Mutating an antibody Fv against human neurotrophin-4

An arginine stood out at this site on human neurotrophin-4, a growth factor for neurons. It sat between a glycine and a valine on a strand leading out of a loop.

Target sequence: GVSETAPASRRGELAVCDAVSGWVTDRRTAVDLRGREVEVLGEVPAAGGSPLRQYFFETRCKADNAEEGGPGAGGGGCRGVDRRHWVSECKAKQSYVRALTADAQGRVGWRWIRIDTACVCTLLSRTGRA

Starting Fv: VH: QVQLQESGPGLVKPSETLSLTCTVSGFSVSSASLHWVRQAPGKGLEWLGVIWTDGTRTYNTPFTSRLTISVDTSKNQFSLKLSSVTAADTAVYYCARKGLGNKIHWGQGTLVTVSS VL: EIVLTQSPDFQSVTPKEKVTITCRASQSVGLNLHWYQQKPDQSPKLLIKHEFYLMSGIPSRFSGSGSGTDFTLTINSLEAEDAATYYCQQNYGDIRTFGQGTKLEIK

Backbone model:
Amino acid sequence: GVSETAPASRRGELAVCDAVSGWVTDRRTAVDLRGREVEVLGEVPAAGGSPLRQYFFETRCKADNAEEGGPGAGGGGCRGVDRRHWVSECKAKQSYVRALTADAQGRVGWRWIRIDTACVCTLLSRTGRA
Amino acid sequence: QVQLQESGPGLVKPSETLSLTCTVSGFSVSSASLHWVRQAPGKGLEWLGVIWTDGTRTYNTPFTSRLTISVDTSKNQFSLKLSSVTAADTAVYYCARKGLGNKIHWGQGTLVTVSS
Amino acid sequence: EIVLTQSPDFQSVTPKEKVTITCRASQSVGLNLHWYQQKPDQSPKLLIKHEFYLMSGIPSRFSGSGSGTDFTLTINSLEAEDAATYYCQQNYGDIRTFGQGTKLEIK
Repeated sequence: GVSETAPASRRGELAVCDAVSGWVTDRRTAVDLRGREVEVLGEVPAAGGSPLRQYFFETRCKADNAEEGGPGAGGGGCRGVDRRHWVSECKAKQSYVRALTADAQGRVGWRWIRIDTACVCTLLSRTGRA
Repeated sequence: QVQLQESGPGLVKPSETLSLTCTVSGFSVSSASLHWVRQAPGKGLEWLGVIWTDGTRTYNTPFTSRLTISVDTSKNQFSLKLSSVTAADTAVYYCARKGLGNKIHWGQGTLVTVSS
Repeated sequence: EIVLTQSPDFQSVTPKEKVTITCRASQSVGLNLHWYQQKPDQSPKLLIKHEFYLMSGIPSRFSGSGSGTDFTLTINSLEAEDAATYYCQQNYGDIRTFGQGTKLEIK
């Protein structure tokens, strides 16, 4: 599961999209640099000891449990965006990290995989019709 | 429950074709790689070849001219044909299915004797 | 072709002793080295996959170590039931290969 830690607002800053961060301990599959699905191994070998668990620190958009998407929630509009000119959405952004994985033929190796690392505001350049 | 069972003649004459079938239950033959391995009496394990999920085949070098692995998805079976056999091909033949997570299931093995 | 050479070919061992079996690959296979146990008249049984993953149901006295070209299977306190032939197997190459086997017997 994900251990959730939400950053606190401070000194007049307000995020345009709300994010939650945590360790992901149960990832089974992922997508590699070539767009292929790979199996993510739960452990990695460790020098001189028992294998270590393979965990990932991920950041994703905060879920919107309300019946309507609130500003800043995932899938909802971004805070502080002029709705007359823009349609906005808070969306997860992925980045690559190295992980011990297996391909479809069962070959294990270190590969770059995509994990969620941010929640970002995306804008559609036109809001409304002329 | 995954089960694999080899079947076919236990005796094959020299120069003829050895033909075996592996019947798979509990999983589809199309969902995993399908392998053949043999073991001559008193000897070690010898990997013969595989058919991958995309239908591509890979055969061990000594067998490339004599070995054919095929799949019958309607019967959930895969097969081995080894042509031009000699006494050196006498062995226990195993089929194996290797699925996601490198889970492997073996058949019980079937002895094939090549003799006049 | 990737050749796997096991050592020793045969070992007679007293119960409760530590047993070490080696497997040397003719080229690097990374972590793609697996260990099988085979008892007489039985199918091979996967003990350890990817050199360090002990399969479910396998006693903790079994362990694997190594990477690249040099690999070791260790049985820390041999039990009578461990008498068997052990094989290493690689899946790094498209053509899979087994080592020649190591037969363990109880003294």

Numbering is sequential along each chain, and antibody residues are marked heavy or light. The arginine was target R107, and the starting Fv hydrogen-bonded to the backbone around it, from Q105 to V108. The light chain also covered a largely hydrophobic patch around target P45, L100 and V108, while CDR-H3 reached target E39. All structures were modeled, and the binding changes estimated from them have not been tested experimentally.

1. Light D94S left computed binding about level. The aspartate, in CDR-L3, had formed a salt bridge with target R107, whereas serine only grazed target Q105. Meanwhile light Y92 settled against R107, and the positive charge of light R96 no longer lay near it, which may have offset the loss. The starting design remained the parent.

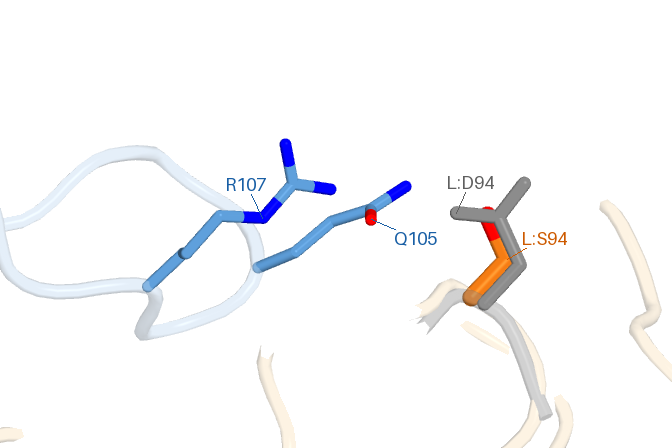
Light D94S, with the old side chain in gray, the new one in orange, and target Q105 and R107 in blue. The close-ups each come from a single predicted structure, whose polar contacts are dashed; the discussion ignores those that don't recur across predictions.

2. With heavy N102F, in CDR-H3, computed binding hardly moved. Phenylalanine could not keep the asparagine's hydrogen bond to the target G106 backbone, and it merely brushed target E39 and G106. Heavy L100 gained packing along target E37 to E39 as the light chain lost some of its own, perhaps an even exchange. The mutation was not kept.

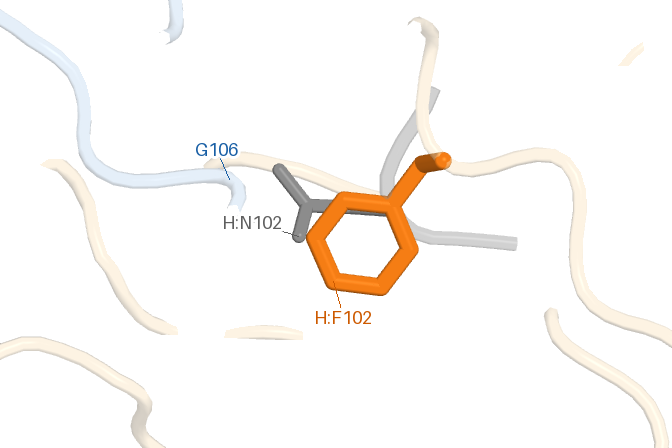
Heavy N102F beside target G106.

3. Light Y92K sent computed binding down sharply. This CDR-L3 tyrosine had hydrogen-bonded to target R107 through its backbone, which lysine could also do in principle, but the mutant could not be placed reliably on the target. Repulsion from R107 or loss of the ring may have been responsible, and the parent kept its tyrosine.

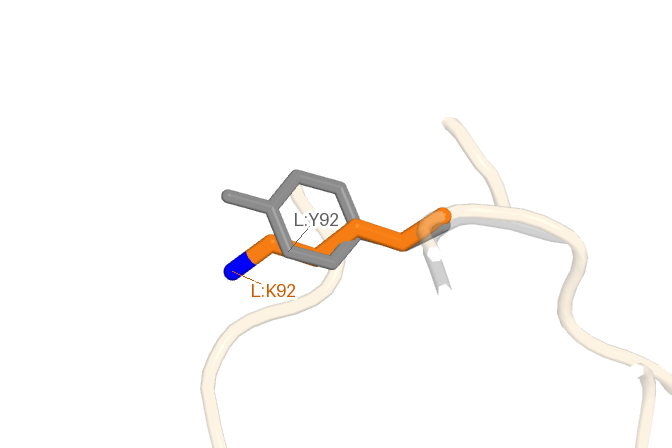
Light Y92K, with the parent laid onto the mutant's pose.

4. Light N91S made no appreciable difference to computed binding. The asparagine, also in CDR-L3, had hydrogen-bonded to the target G106 backbone, while the shorter serine only skimmed target G106 and R107. New packing of light Y92 on R107 and heavy L100 on target E39 possibly compensated. The parent was unchanged.

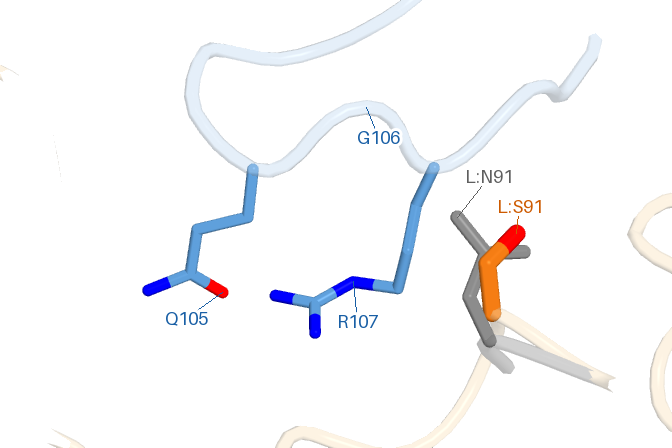
Light N91S with target Q105, G106 and R107.

5. After light L31E, computed binding went far down. This CDR-L1 leucine had nestled against target P45, L100 and V108, and with glutamate no dependable arrangement of the complex emerged. A carboxylate there would presumably have to shed water with no partner among those nonpolar side chains. Leucine stayed.

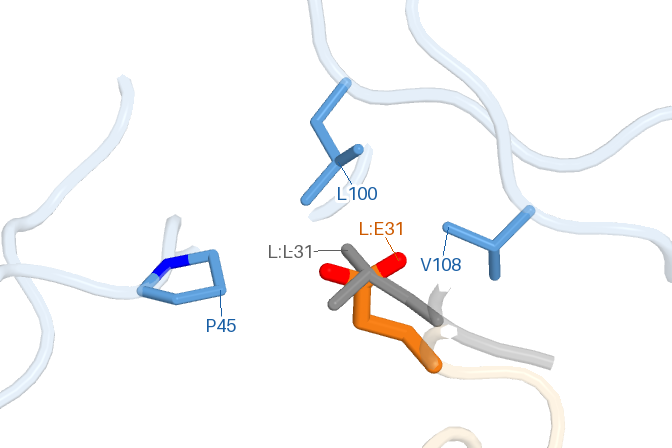
Light L31E and target P45, L100 and V108.

6. Light H50N, in CDR-L2, took computed binding up. Histidine had rested against target V108 and hydrogen-bonded to the target G106 backbone, and asparagine kept only the V108 contact. The contacts therefore did not explain the gain, though a smaller polar side chain may have fitted more comfortably. This mutant became the parent.

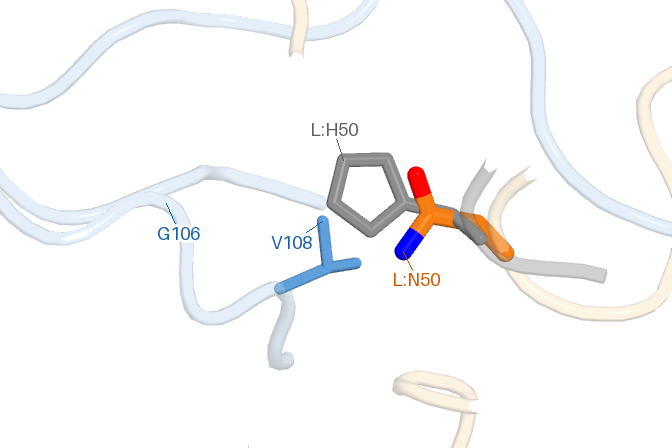
Light H50N alongside target G106 and V108.

7. Heavy N102F, repeated on the new parent, again left computed binding essentially flat. The bond to target G106 disappeared, and the ring found no lasting partner. Light Y53 gained a hydrogen bond to the target E43 backbone, while heavy G101 lost its bond to target E39 and light L31 came off target P45. Like mutant 2, this suggested that the asparagine's bond was dispensable, but the mutation was not carried forward.

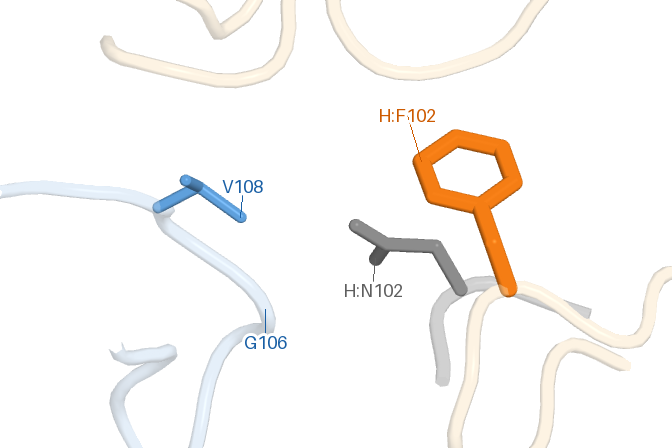
Heavy N102F with target G106 and V108.

8. With heavy S33N, computed binding went up slightly. The CDR-H1 serine had made no consistent contact, whereas asparagine hydrogen-bonded to the backbone of target A104. The longer side chain apparently had the reach to extend the row of backbone bonds further into the target loop. It joined light H50N in the parent.

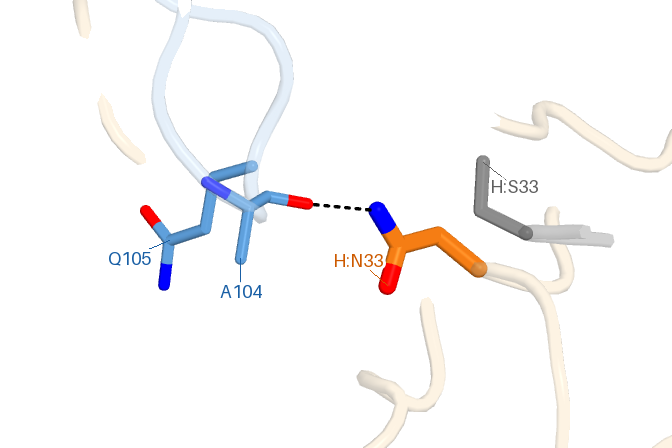
Heavy S33N near target A104 and Q105.

9. Heavy L100H brought no real change in computed binding. The leucine, in CDR-H3, had only glanced against target E39, and histidine held no stable contact. Heavy G101 also lost its backbone bond to E39, so this edge of the interface seemed forgiving. The mutant was set aside.

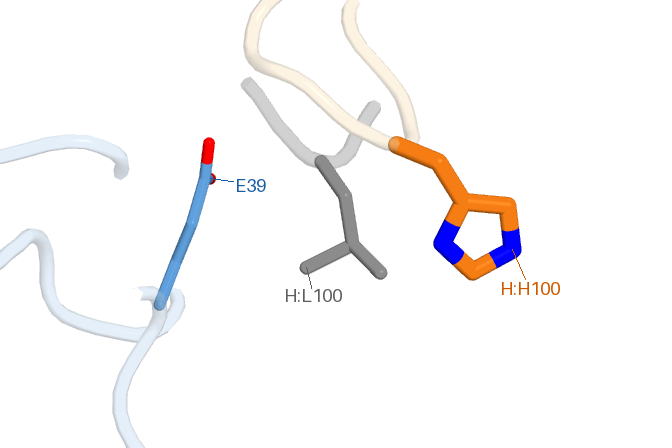
Heavy L100H and target E39.

10. For heavy G101Y, computed binding stayed about where it was. Tyrosine preserved the glycine's backbone bond to target E39, packed against target R28 and E39, and hydrogen-bonded to R28. However, light L31 lost touch with target P45 and light F52 with target E43, so gains in CDR-H3 may have been paid for across the site. The parent retained glycine.

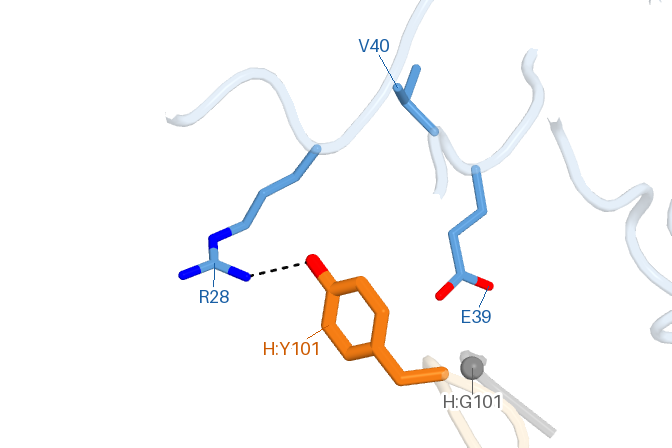
Heavy G101Y with target R28, E39 and V40.

11. Heavy K98Q nudged computed binding up. The CDR-H3 lysine had no persistent partner on the target, but glutamine hydrogen-bonded to the backbone of target Q105. As at heavy position 33, the small gain plausibly came from a neutral amide engaging the loop's main chain. This mutant became the parent.

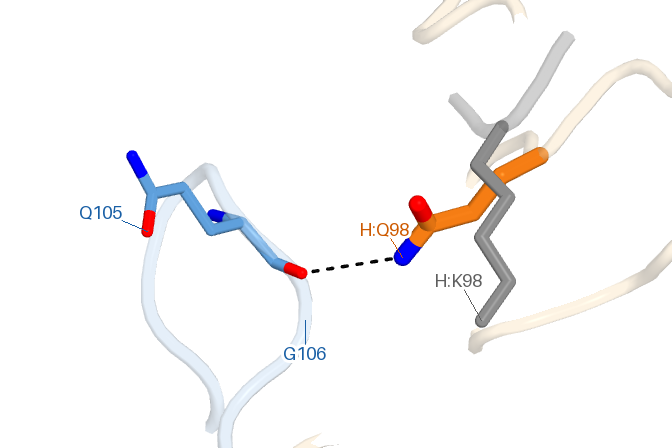
Heavy K98Q beside target Q105 and G106.

12. With light N50I, computed binding probably went down. Isoleucine lay against target V108 as asparagine had, but packing was lost between light L31 and V108, light F52 and target L100, and heavy L100 and target E39. Its branched side chain may have disturbed the seating of the Fv. Taken with the histidine result, this pointed to a preference for a compact polar residue, and asparagine stayed.

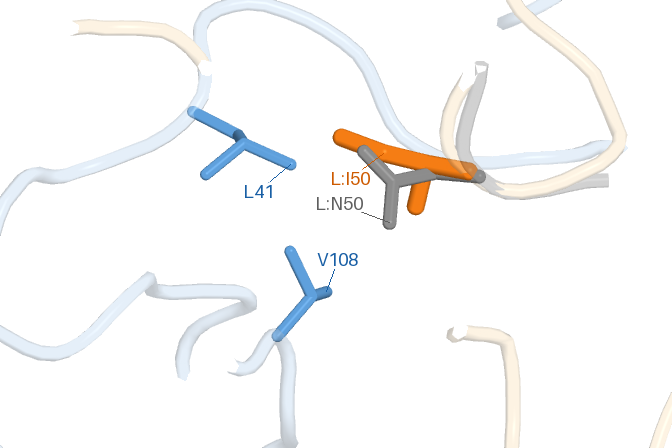
Light N50I with target L41 and V108.

13. Light F52I left computed binding roughly unchanged. The CDR-L2 phenylalanine had spread across target E43, V44, P45, P51 and L100, of which isoleucine retained only P45. Light N50 also came away from target V108, and heavy L100 from target E39. The contacts did not explain why this cost so little. The mutation was not adopted.

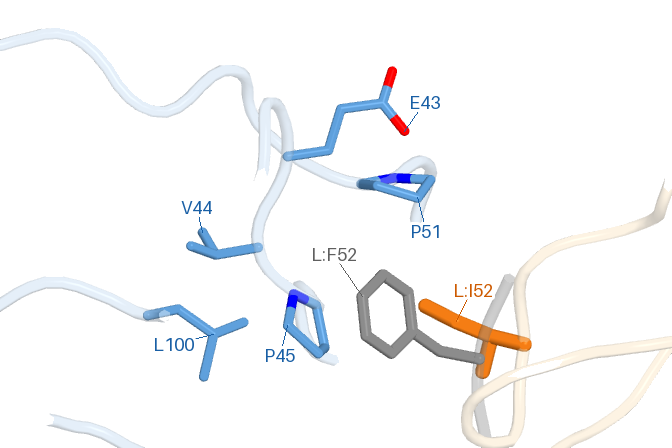
Light F52I and target E43, V44, P45, P51 and L100.

14. Light F52L likely brought computed binding down. Leucine, too, kept only target P45 from the ring's footprint, with the same losses at light N50 and heavy L100. Since isoleucine had been tolerated, lost packing alone could not account for the result. Phenylalanine remained.

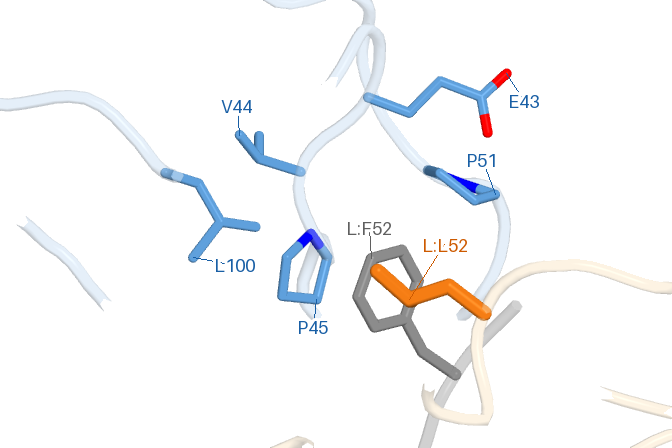
Light F52L with target E43, V44, P45, P51 and L100.

The best design overall was mutant 11, which carried heavy S33N/K98Q and light H50N. Its computed binding was far above that of the starting Fv, and its interface was predicted with moderate confidence.

Final Fv: VH: QVQLQESGPGLVKPSETLSLTCTVSGFSVSSANLHWVRQAPGKGLEWLGVIWTDGTRTYNTPFTSRLTISVDTSKNQFSLKLSSVTAADTAVYYCARQGLGNKIHWGQGTLVTVSS VL: EIVLTQSPDFQSVTPKEKVTITCRASQSVGLNLHWYQQKPDQSPKLLIKNEFYLMSGIPSRFSGSGSGTDFTLTINSLEAEDAATYYCQQNYGDIRTFGQGTKLEIK

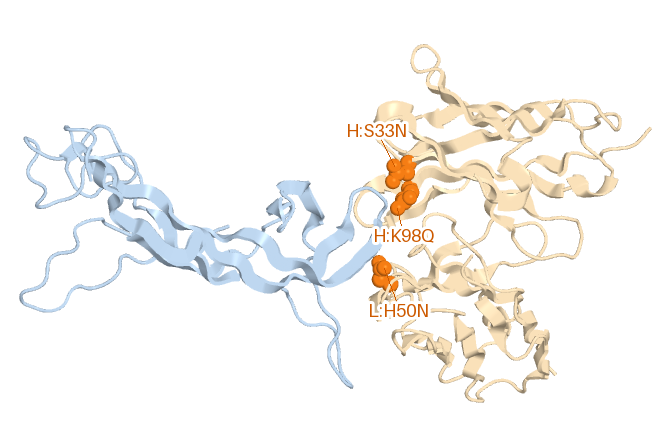
The whole final complex, with the target in pale blue, the Fv in pale orange, and side chains that differ from the start as orange spheres.

The predictions favored a binder that followed the target backbone from A104 to V108 with hydrogen bonds. Neutral amides suited the loop, with heavy N33 meeting target A104 and heavy Q98 meeting target Q105. Light N32, light R96 and heavy W52 also engaged this stretch but were never varied. On the hydrophobic patch, the models preferred a nonpolar leucine at light 31 and a compact asparagine at light 50. Phenylalanine gave the broadest coverage at light 52, although isoleucine did about as well.

The predictions argued most strongly against glutamate at light 31 and against replacing light Y92 with lysine beside target R107, and more tentatively against isoleucine at light 50 and leucine at light 52. The salt bridge from light D94 and the bonds from light N91 and heavy N102 to target G106 could each be given up singly, and extra contacts from heavy 101 toward target R28 and E39 brought no predicted gain.